# Reshaping a minibinder against ribosomal protein eL30

A tryptophan on a loop, next to a phenylalanine, marks this site on the large ribosomal subunit protein eL30 from Candidatus Lokiarchaeota. The binder was a three-helix protein of 78 residues. All structures and effects on binding described here came from computational prediction, not laboratory experiments.

Target sequence: MSYKRGQQKLKKRKRTSAKLSFDENKEINVAVKTGKVLLGTKSVLKQLSMGDLKLLILANNAPKQVVDQIKLFNNCLETPVPIFTSKNSSWDLGAVCAKPFWVSTVGILSEGNSSILKVIK

Starting binder: GLEELIEEYKEAFEEVKELWKEYVERNGEEYEDQFEDFVNGNEEIIKEMEDPNVFKEIYEKNFAPLIAFREYLRKELQ

Folding the sequences together gives this model.
Amino acid sequence: MSYKRGQQKLKKRKRTSAKLSFDENKEINVAVKTGKVLLGTKSVLKQLSMGDLKLLILANNAPKQVVDQIKLFNNCLETPVPIFTSKNSSWDLGAVCAKPFWVSTVGILSEGNSSILKVIK
Amino acid sequence: GLEELIEEYKEAFEEVKELWKEYVERNGEEYEDQFEDFVNGNEEIIKEMEDPNVFKEIYEKNFAPLIAFREYLRKELQ
Repeated sequence: MSYKRGQQKLKKRKRTSAKLSFDENKEINVAVKTGKVLLGTKSVLKQLSMGDLKLLILANNAPKQVVDQIKLFNNCLETPVPIFTSKNSSWDLGAVCAKPFWVSTVGILSEGNSSILKVIK
Repeated sequence: GLEELIEEYKEAFEEVKELWKEYVERNGEEYEDQFEDFVNGNEEIIKEMEDPNVFKEIYEKNFAPLIAFREYLRKELQ
């Protein structure tokens, strides 16, 4: 039914009711814009030794070597930083962070106006 | 076959490395941390793809992002 097809597109009104649902990409972008974040594995590893990281975000295709190194450093801390694996590839995570390049690792120092810390379980 | 897809991946990887170096040179920005992540990661990916038991999983996860990055860099350097 073509009018029901238009009604199916108007299901965006139900998406408005579901706008309370968590949007990973939006929250990462807001954290980049309004908070303090680090991009890149070397920068994140250095900051792990200095403290103050609230969340580590890994691309879904982050190399095993990177993941293992992050976990190794993190497990040496008295209070390990939570690690969240993004749905995004390194290319897509770079785009979410408003950068034109490959980003495998993001460190959140301050979430700013974002709700990205809600990914912590 | 599998060998041809791995060679296609390797060729794309080598091209992206050269395009990225050129992009950085032209734009005068430092991306060393991200470049090291890209190079080391894809070298590991290529080794993993040589195992037929995991090839499909590794290839499907990584080829499209690599090609997307290549096409972006090609466009920016044209």

At the start, the binder's aromatic side chains gathered around target Trp102, its loop neighbor Phe101 and the helical Trp91. Binder Asp33 and Asp37 hydrogen-bonded to the target stretch from Thr41 to Ser43. Each trial mutated the binder, working from the best design so far.

## 1. Q34Y

Binder Gln34, on helix 2, hydrogen-bonded to the backbone of target Leu39. With tyrosine there, predicted affinity fell sharply. The binder could not be placed reliably, so the lost hydrogen bond was only a possible cause.

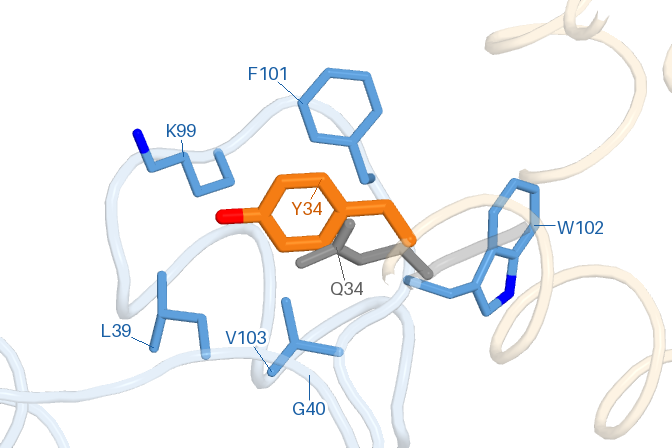
Q34Y near target Leu39, Phe101 and Val103, with the old side chain gray, the new one orange and target residues blue. In every panel, a dashed line is a polar contact in that particular model; the text goes by what most predictions agree on, which may be fewer bonds.

## 2. Q34Y/N42M

The same tyrosine was paired with methionine in place of binder Asn42, which grazed target Trp102. The modelled interface improved, and both mutations were kept. Tyr34 lay against target Leu39, Phe101 and Val103, and Met42 against target Trp91 and Trp102. Since Q34Y alone had been disfavored, methionine made the difference here, probably by adding nonpolar contact with the tryptophans. It was never tried alone.

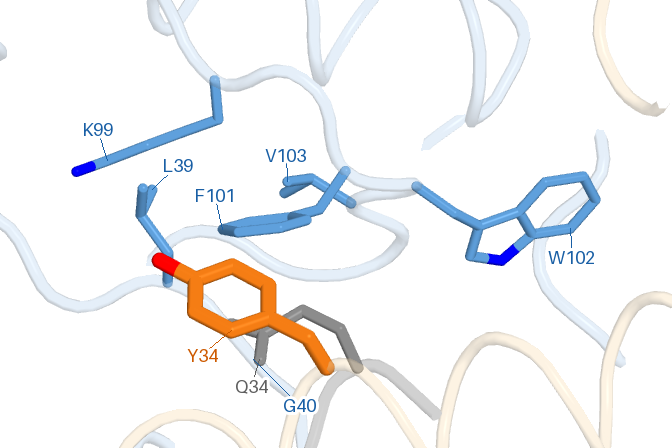
Q34Y beside target Leu39, Phe101, Trp102 and Val103.

## 3. D37E/N40D/E44I

On helix 2, binder Asp37 hydrogen-bonded to target Thr41 and Trp102, Asn40 brushed target Pro63 and Gln65, and Glu44 met target Pro63 and Lys64. The calculation disfavored this combination. Glu37 bonded to target Thr41 and Ser104, but the other new residues found no lasting partners, and binder Asp33 lost its bonds to target Ser43. A disturbed polar network may have been responsible.

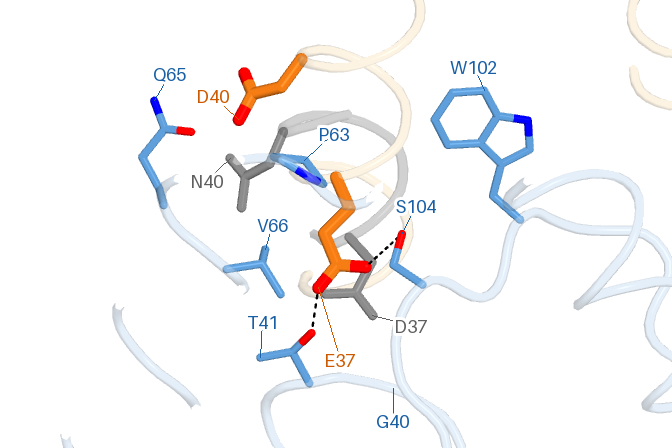
D37E and N40D near target Thr41, Pro63 and Ser104.

## 4. N40T/E44D/F69I

Binder positions 40 and 44 changed again, along with Phe69 on helix 3, which rested on target Trp91, Pro100 and Phe101. The modelled interaction got much weaker. No dependable complex emerged, although isoleucine plausibly covered less of that patch than the ring had.

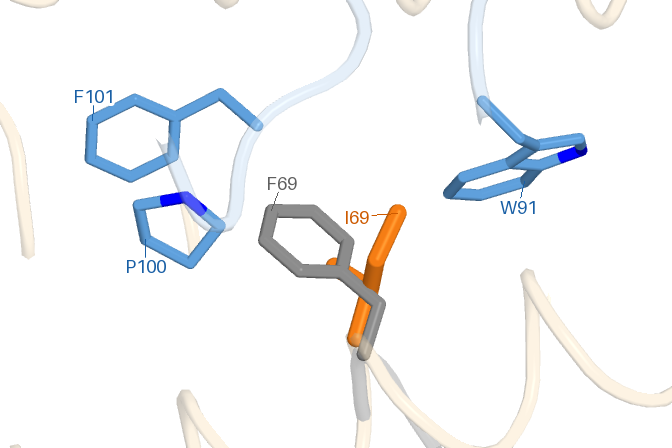
F69I, laid onto the earlier design's pose, with target Trp91, Pro100 and Phe101.

## 5. Y34I/P65L

Binder Tyr34 contacted target Leu39, Phe101 and Val103, while Pro65, on helix 3, touched target Trp91. With both made branched and aliphatic, the design was expected to be a far weaker binder. Its placement was too uncertain to show why.

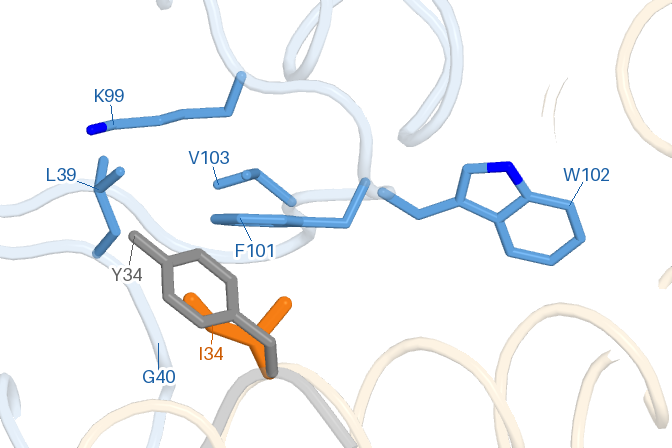
Y34I near target Leu39, Phe101 and Val103.

## 6. P65E/L66V

Binder Pro65 and Leu66 both leaned on target Trp91. Predicted affinity dropped steeply. There was no trustworthy arrangement to inspect, but a new charge and a shorter side chain may have suited the indole ring poorly.

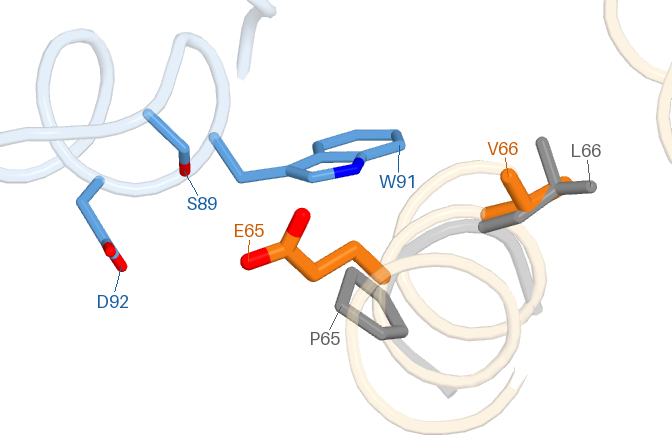
P65E/L66V, laid onto the earlier design's pose, with target Ser89, Trp91 and Asp92.

## 7. I45E

Binder Ile45, on helix 2, sat against target Trp102. Glutamate made the modelled interaction much stronger and was carried forward. Glu45 only skimmed target Asn61 and Trp102, while contacts elsewhere rearranged modestly. A polar residue may have suited this edge of the site, but the contacts did not explain so large a gain.

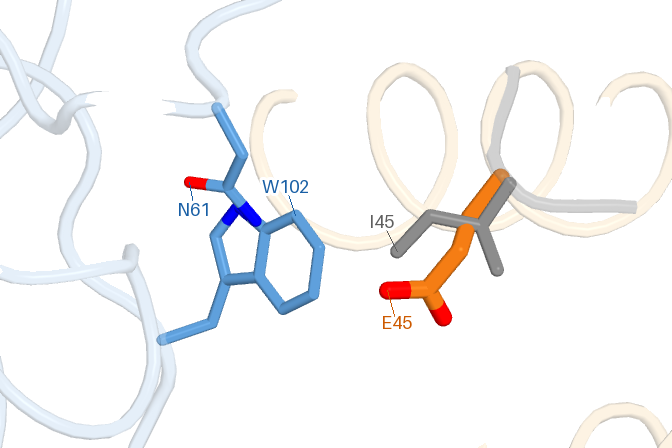
I45E beside target Asn61 and Trp102.

## 8. F69Q

Glutamine replaced binder Phe69, the ring covering target Trp91, Pro100 and Phe101. Predicted affinity was essentially unchanged, and phenylalanine stayed. Gln69 still touched target Trp91 and hydrogen-bonded to the backbone of target Pro100, perhaps offsetting the lost packing.

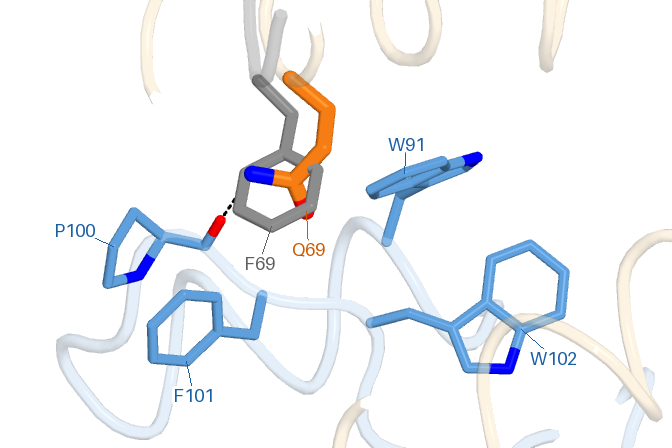
F69Q with target Trp91, Pro100 and Phe101.

## 9. M42Y/E45V/P65R

Binder Met42 lay on target Trp102, Glu45 lightly met target Asn61 and Trp102, and Pro65 touched target Trp91. The calculation strongly disfavored the variant and gave no reliable binding geometry. Crowding at the tryptophans or removal of the glutamate could each have contributed.

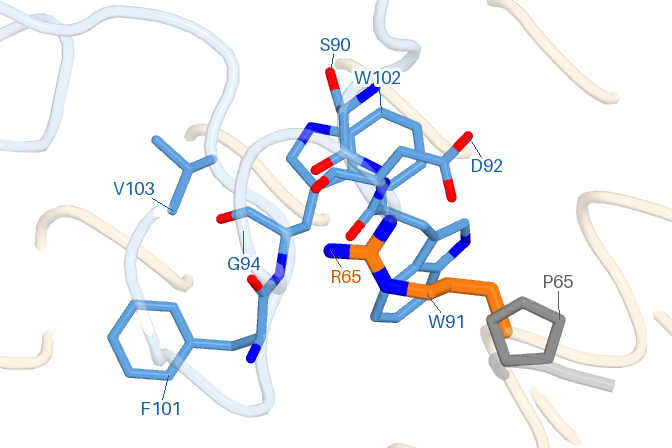
P65R, laid onto the earlier design's pose, near target Trp91, Asp92 and Trp102.

## 10. N40M/P65Y

Binder Asn40 scarcely reached target Pro63, Gln65 and Val66, whereas Pro65 sat on target Trp91. With larger residues at both, the modelled interface deteriorated. Met40 packed against target Pro63 and Gln65, and Tyr65 kept the Trp91 contact while bonding to target Asp92. Binder Asp37 lost its packing on target Thr41, a possible cost, but the mostly added contacts did not explain the decline.

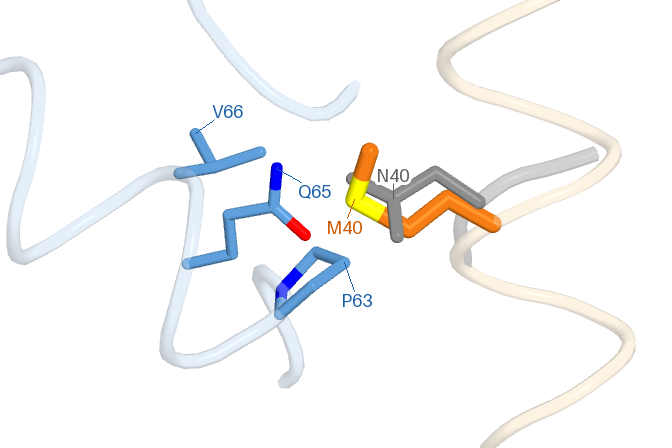
N40M near target Pro63, Gln65 and Val66.

## 11. L5K/E22K/E44D

Binder Leu5 and Glu22, on helix 1, had no persistent target contacts, and Glu44 touched target Pro63. Predicted affinity fell a long way. Asp44 just grazed target Pro63 and Lys64, and neither lysine engaged the target. The added positive charge may have suited this lysine-rich target badly, or unsettled the binder's fold.

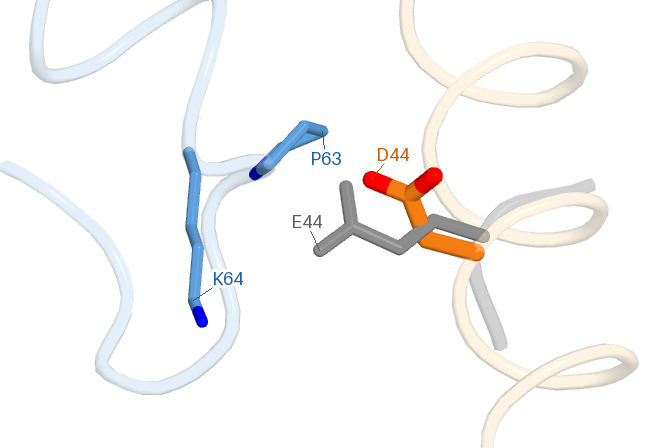
E44D beside target Pro63 and Lys64.

## 12. W20F/E36D/E44D

Binder Trp20, on helix 1, contacted target Phe101, Glu36 formed a salt bridge with target Lys42, and Glu44 touched target Pro63. Predicted affinity rose, making this the best design so far. Phe20 and Asp44 kept their partners, while Asp36 gave up the salt bridge. Binder Tyr23, Tyr34 and Asp37 gained contacts with target Phe101, Val103 and Trp102, respectively. The binder may have settled better against that loop, though no single mutation could be credited.

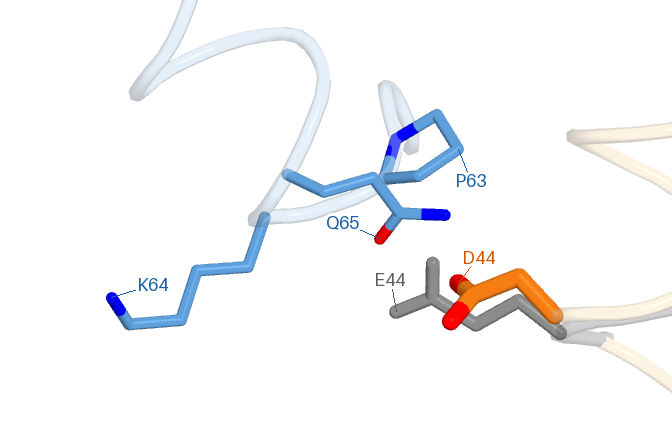
E44D with target Pro63, Lys64 and Gln65.

## 13. Y23W/D37E/F38I

Binder Tyr23 touched target Phe101, Asp37 bonded to target Thr41 and Trp102, and Phe38 spanned target Trp91 and Trp102. The modelled interaction weakened greatly, leaving no credible placement. D37E had now appeared in two disfavored variants, hinting that side-chain length mattered there, but it was never isolated.

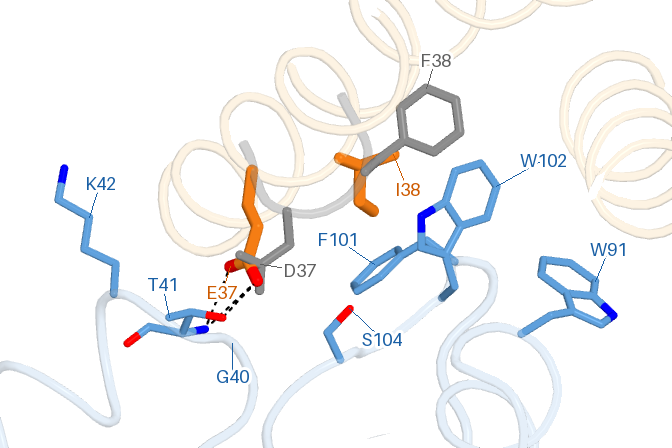
D37E and F38I near target Thr41, Trp91 and Trp102.

## 14. D36L/N40I

Binder Asp36 had no regular partner, and Asn40 brushed target Pro63 and Val66. The calculation was indifferent to this nonpolar pair, which was not kept. Leu36 grazed target Lys42 and Ile40 met target Gln65, suggesting that such peripheral contacts added little.

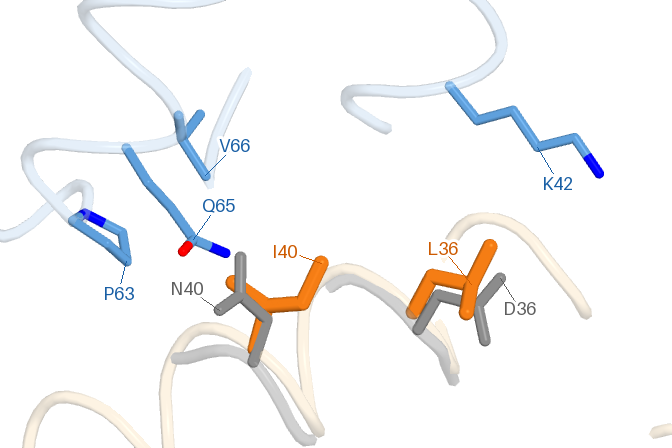
D36L/N40I near target Lys42, Pro63 and Gln65.

## 15. F20N/Y34W/D37F

Binder Phe20 and Tyr34 both contacted target Phe101, and Asp37 held target Thr41. The result was expected to be a much weaker binder, and its position was unresolved. Phenylalanine cannot make aspartate's side-chain hydrogen bonds, one plausible cause among several.

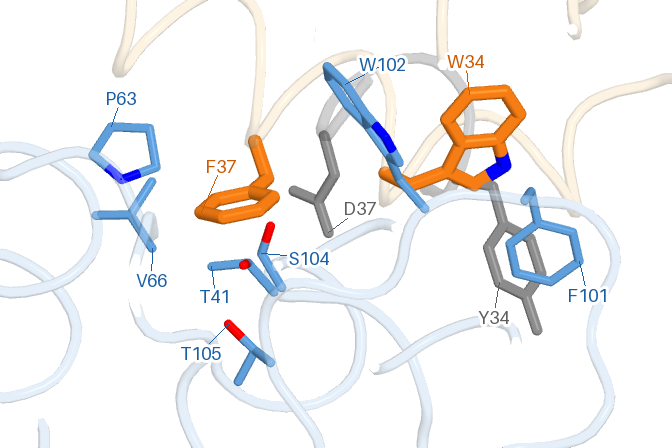
Y34W and D37F near target Thr41, Phe101 and Trp102.

## 16. Y31F/L66A

Binder Tyr31, on helix 2, rested on target Phe101, and Leu66 on target Trp91. Trimming both weakened the modelled interaction. Phe31 kept its contact, whereas Ala66 hardly reached the tryptophan, making it the likelier, though unproven, cause.

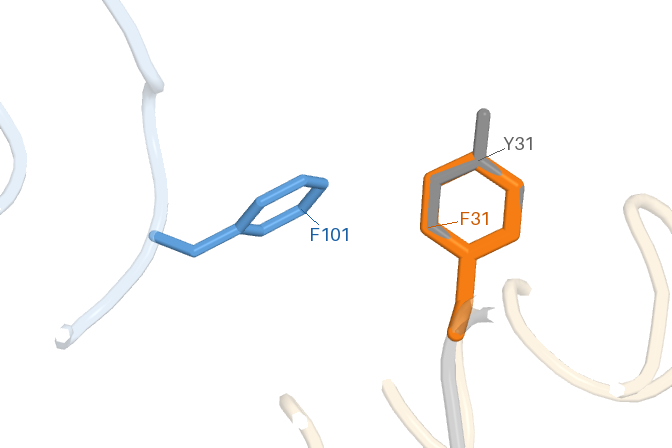
Y31F beside target Phe101, with the old binder laid onto the new pose.

## 17. L66Y

This time binder Leu66, against target Trp91, changed alone. The modelled interface deteriorated markedly. Tyr66 contacted target Trp102 instead, while binder Phe38 lost target Trp91 and binder Glu45 lost target Trp102. The larger ring probably disrupted its neighbors' packing.

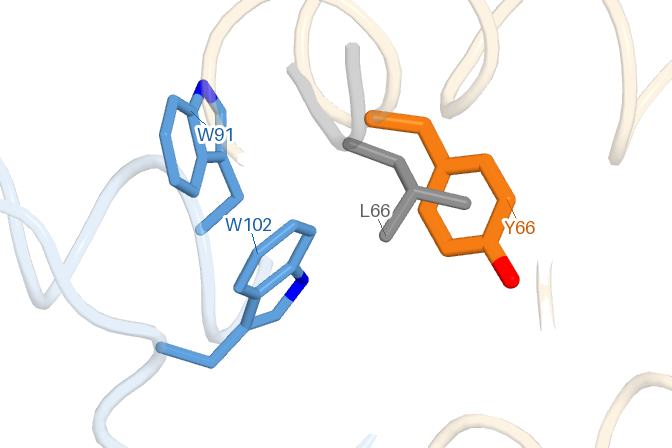
L66Y with target Trp91 and Trp102.

## 18. E45Y

In the best design so far, binder Glu45 hydrogen-bonded to target Asn61 and touched target Trp102. Tyrosine was heavily disfavored by the calculation. It reached target Asn61, Pro63 and Trp102, but the binder shifted, and its Asp33 lost bonds to the backbone of target Thr41 and Lys42. Fitting the ring apparently came at that anchor's expense.

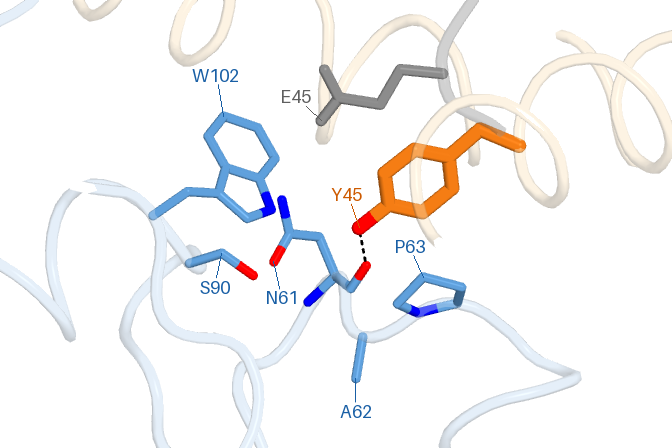
E45Y near target Asn61, Pro63 and Trp102.

## 19. Y34H/F38Y/N62H

Binder Tyr34 covered target Leu39, Phe101 and Val103, Phe38 met both target tryptophans, and Asn62, on helix 3, touched target Trp91. Predicted affinity fell substantially. His34 bonded to the backbone of target Trp102, His62 bonded to target Ser89, and Tyr38 kept both partners. However, binder Tyr23 and Asp37 lost contacts, and the new bonds may not have repaid the cost of burying polar groups.

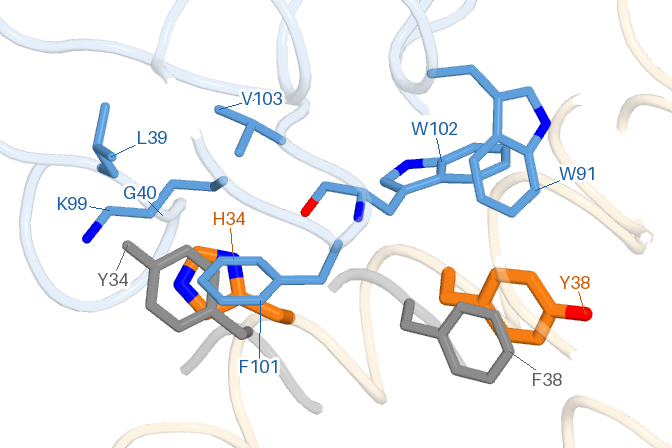
Y34H and F38Y near target Leu39, Trp91, Phe101 and Trp102.

## What this target wants from a binder

The best design overall came from trial 12 and carried W20F/Q34Y/E36D/N42M/E44D/I45E. Its interface was confidently modelled, and its predicted affinity was far above that of the start.

Final binder: GLEELIEEYKEAFEEVKELFKEYVERNGEEYEDYFDDFVNGMEDEIKEMEDPNVFKEIYEKNFAPLIAFREYLRKELQ

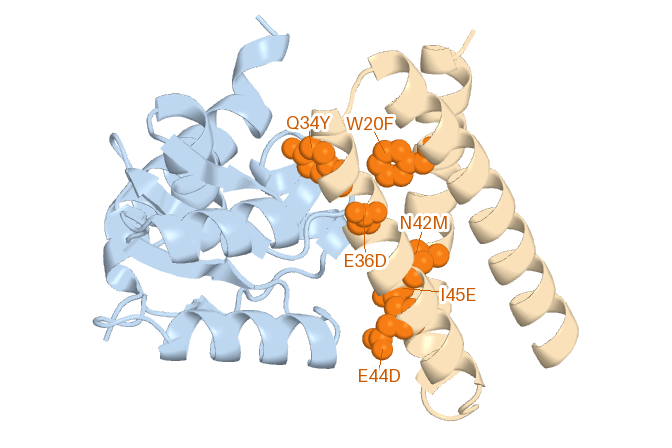
The final complex, with the target pale blue, the binder pale orange and side chains that differ from the start as orange spheres.

The predictions favor a closely fitted, largely nonpolar cover for the target's aromatic residues. Rings at binder positions 20, 23, 31 and 34 surround target Phe101, while binder Phe38, Met42, Pro65 and Leu66 cover the two tryptophans. Binder Tyr34 was favored only alongside Met42, leucine was the best size tried at 66, and position 69 accepted phenylalanine or glutamine.

On the polar side, they favor short acidic side chains at binder positions 33 and 37, facing target Thr41 to Ser43, and glutamate at 45, near target Asn61. Binder positions 36 and 40 appear more tolerant. The calculations argue against bulky rings at 45 or 66 and, less certainly, against replacing Pro65, adding positive charge, or gaining peripheral contacts at the cost of the aspartate anchors.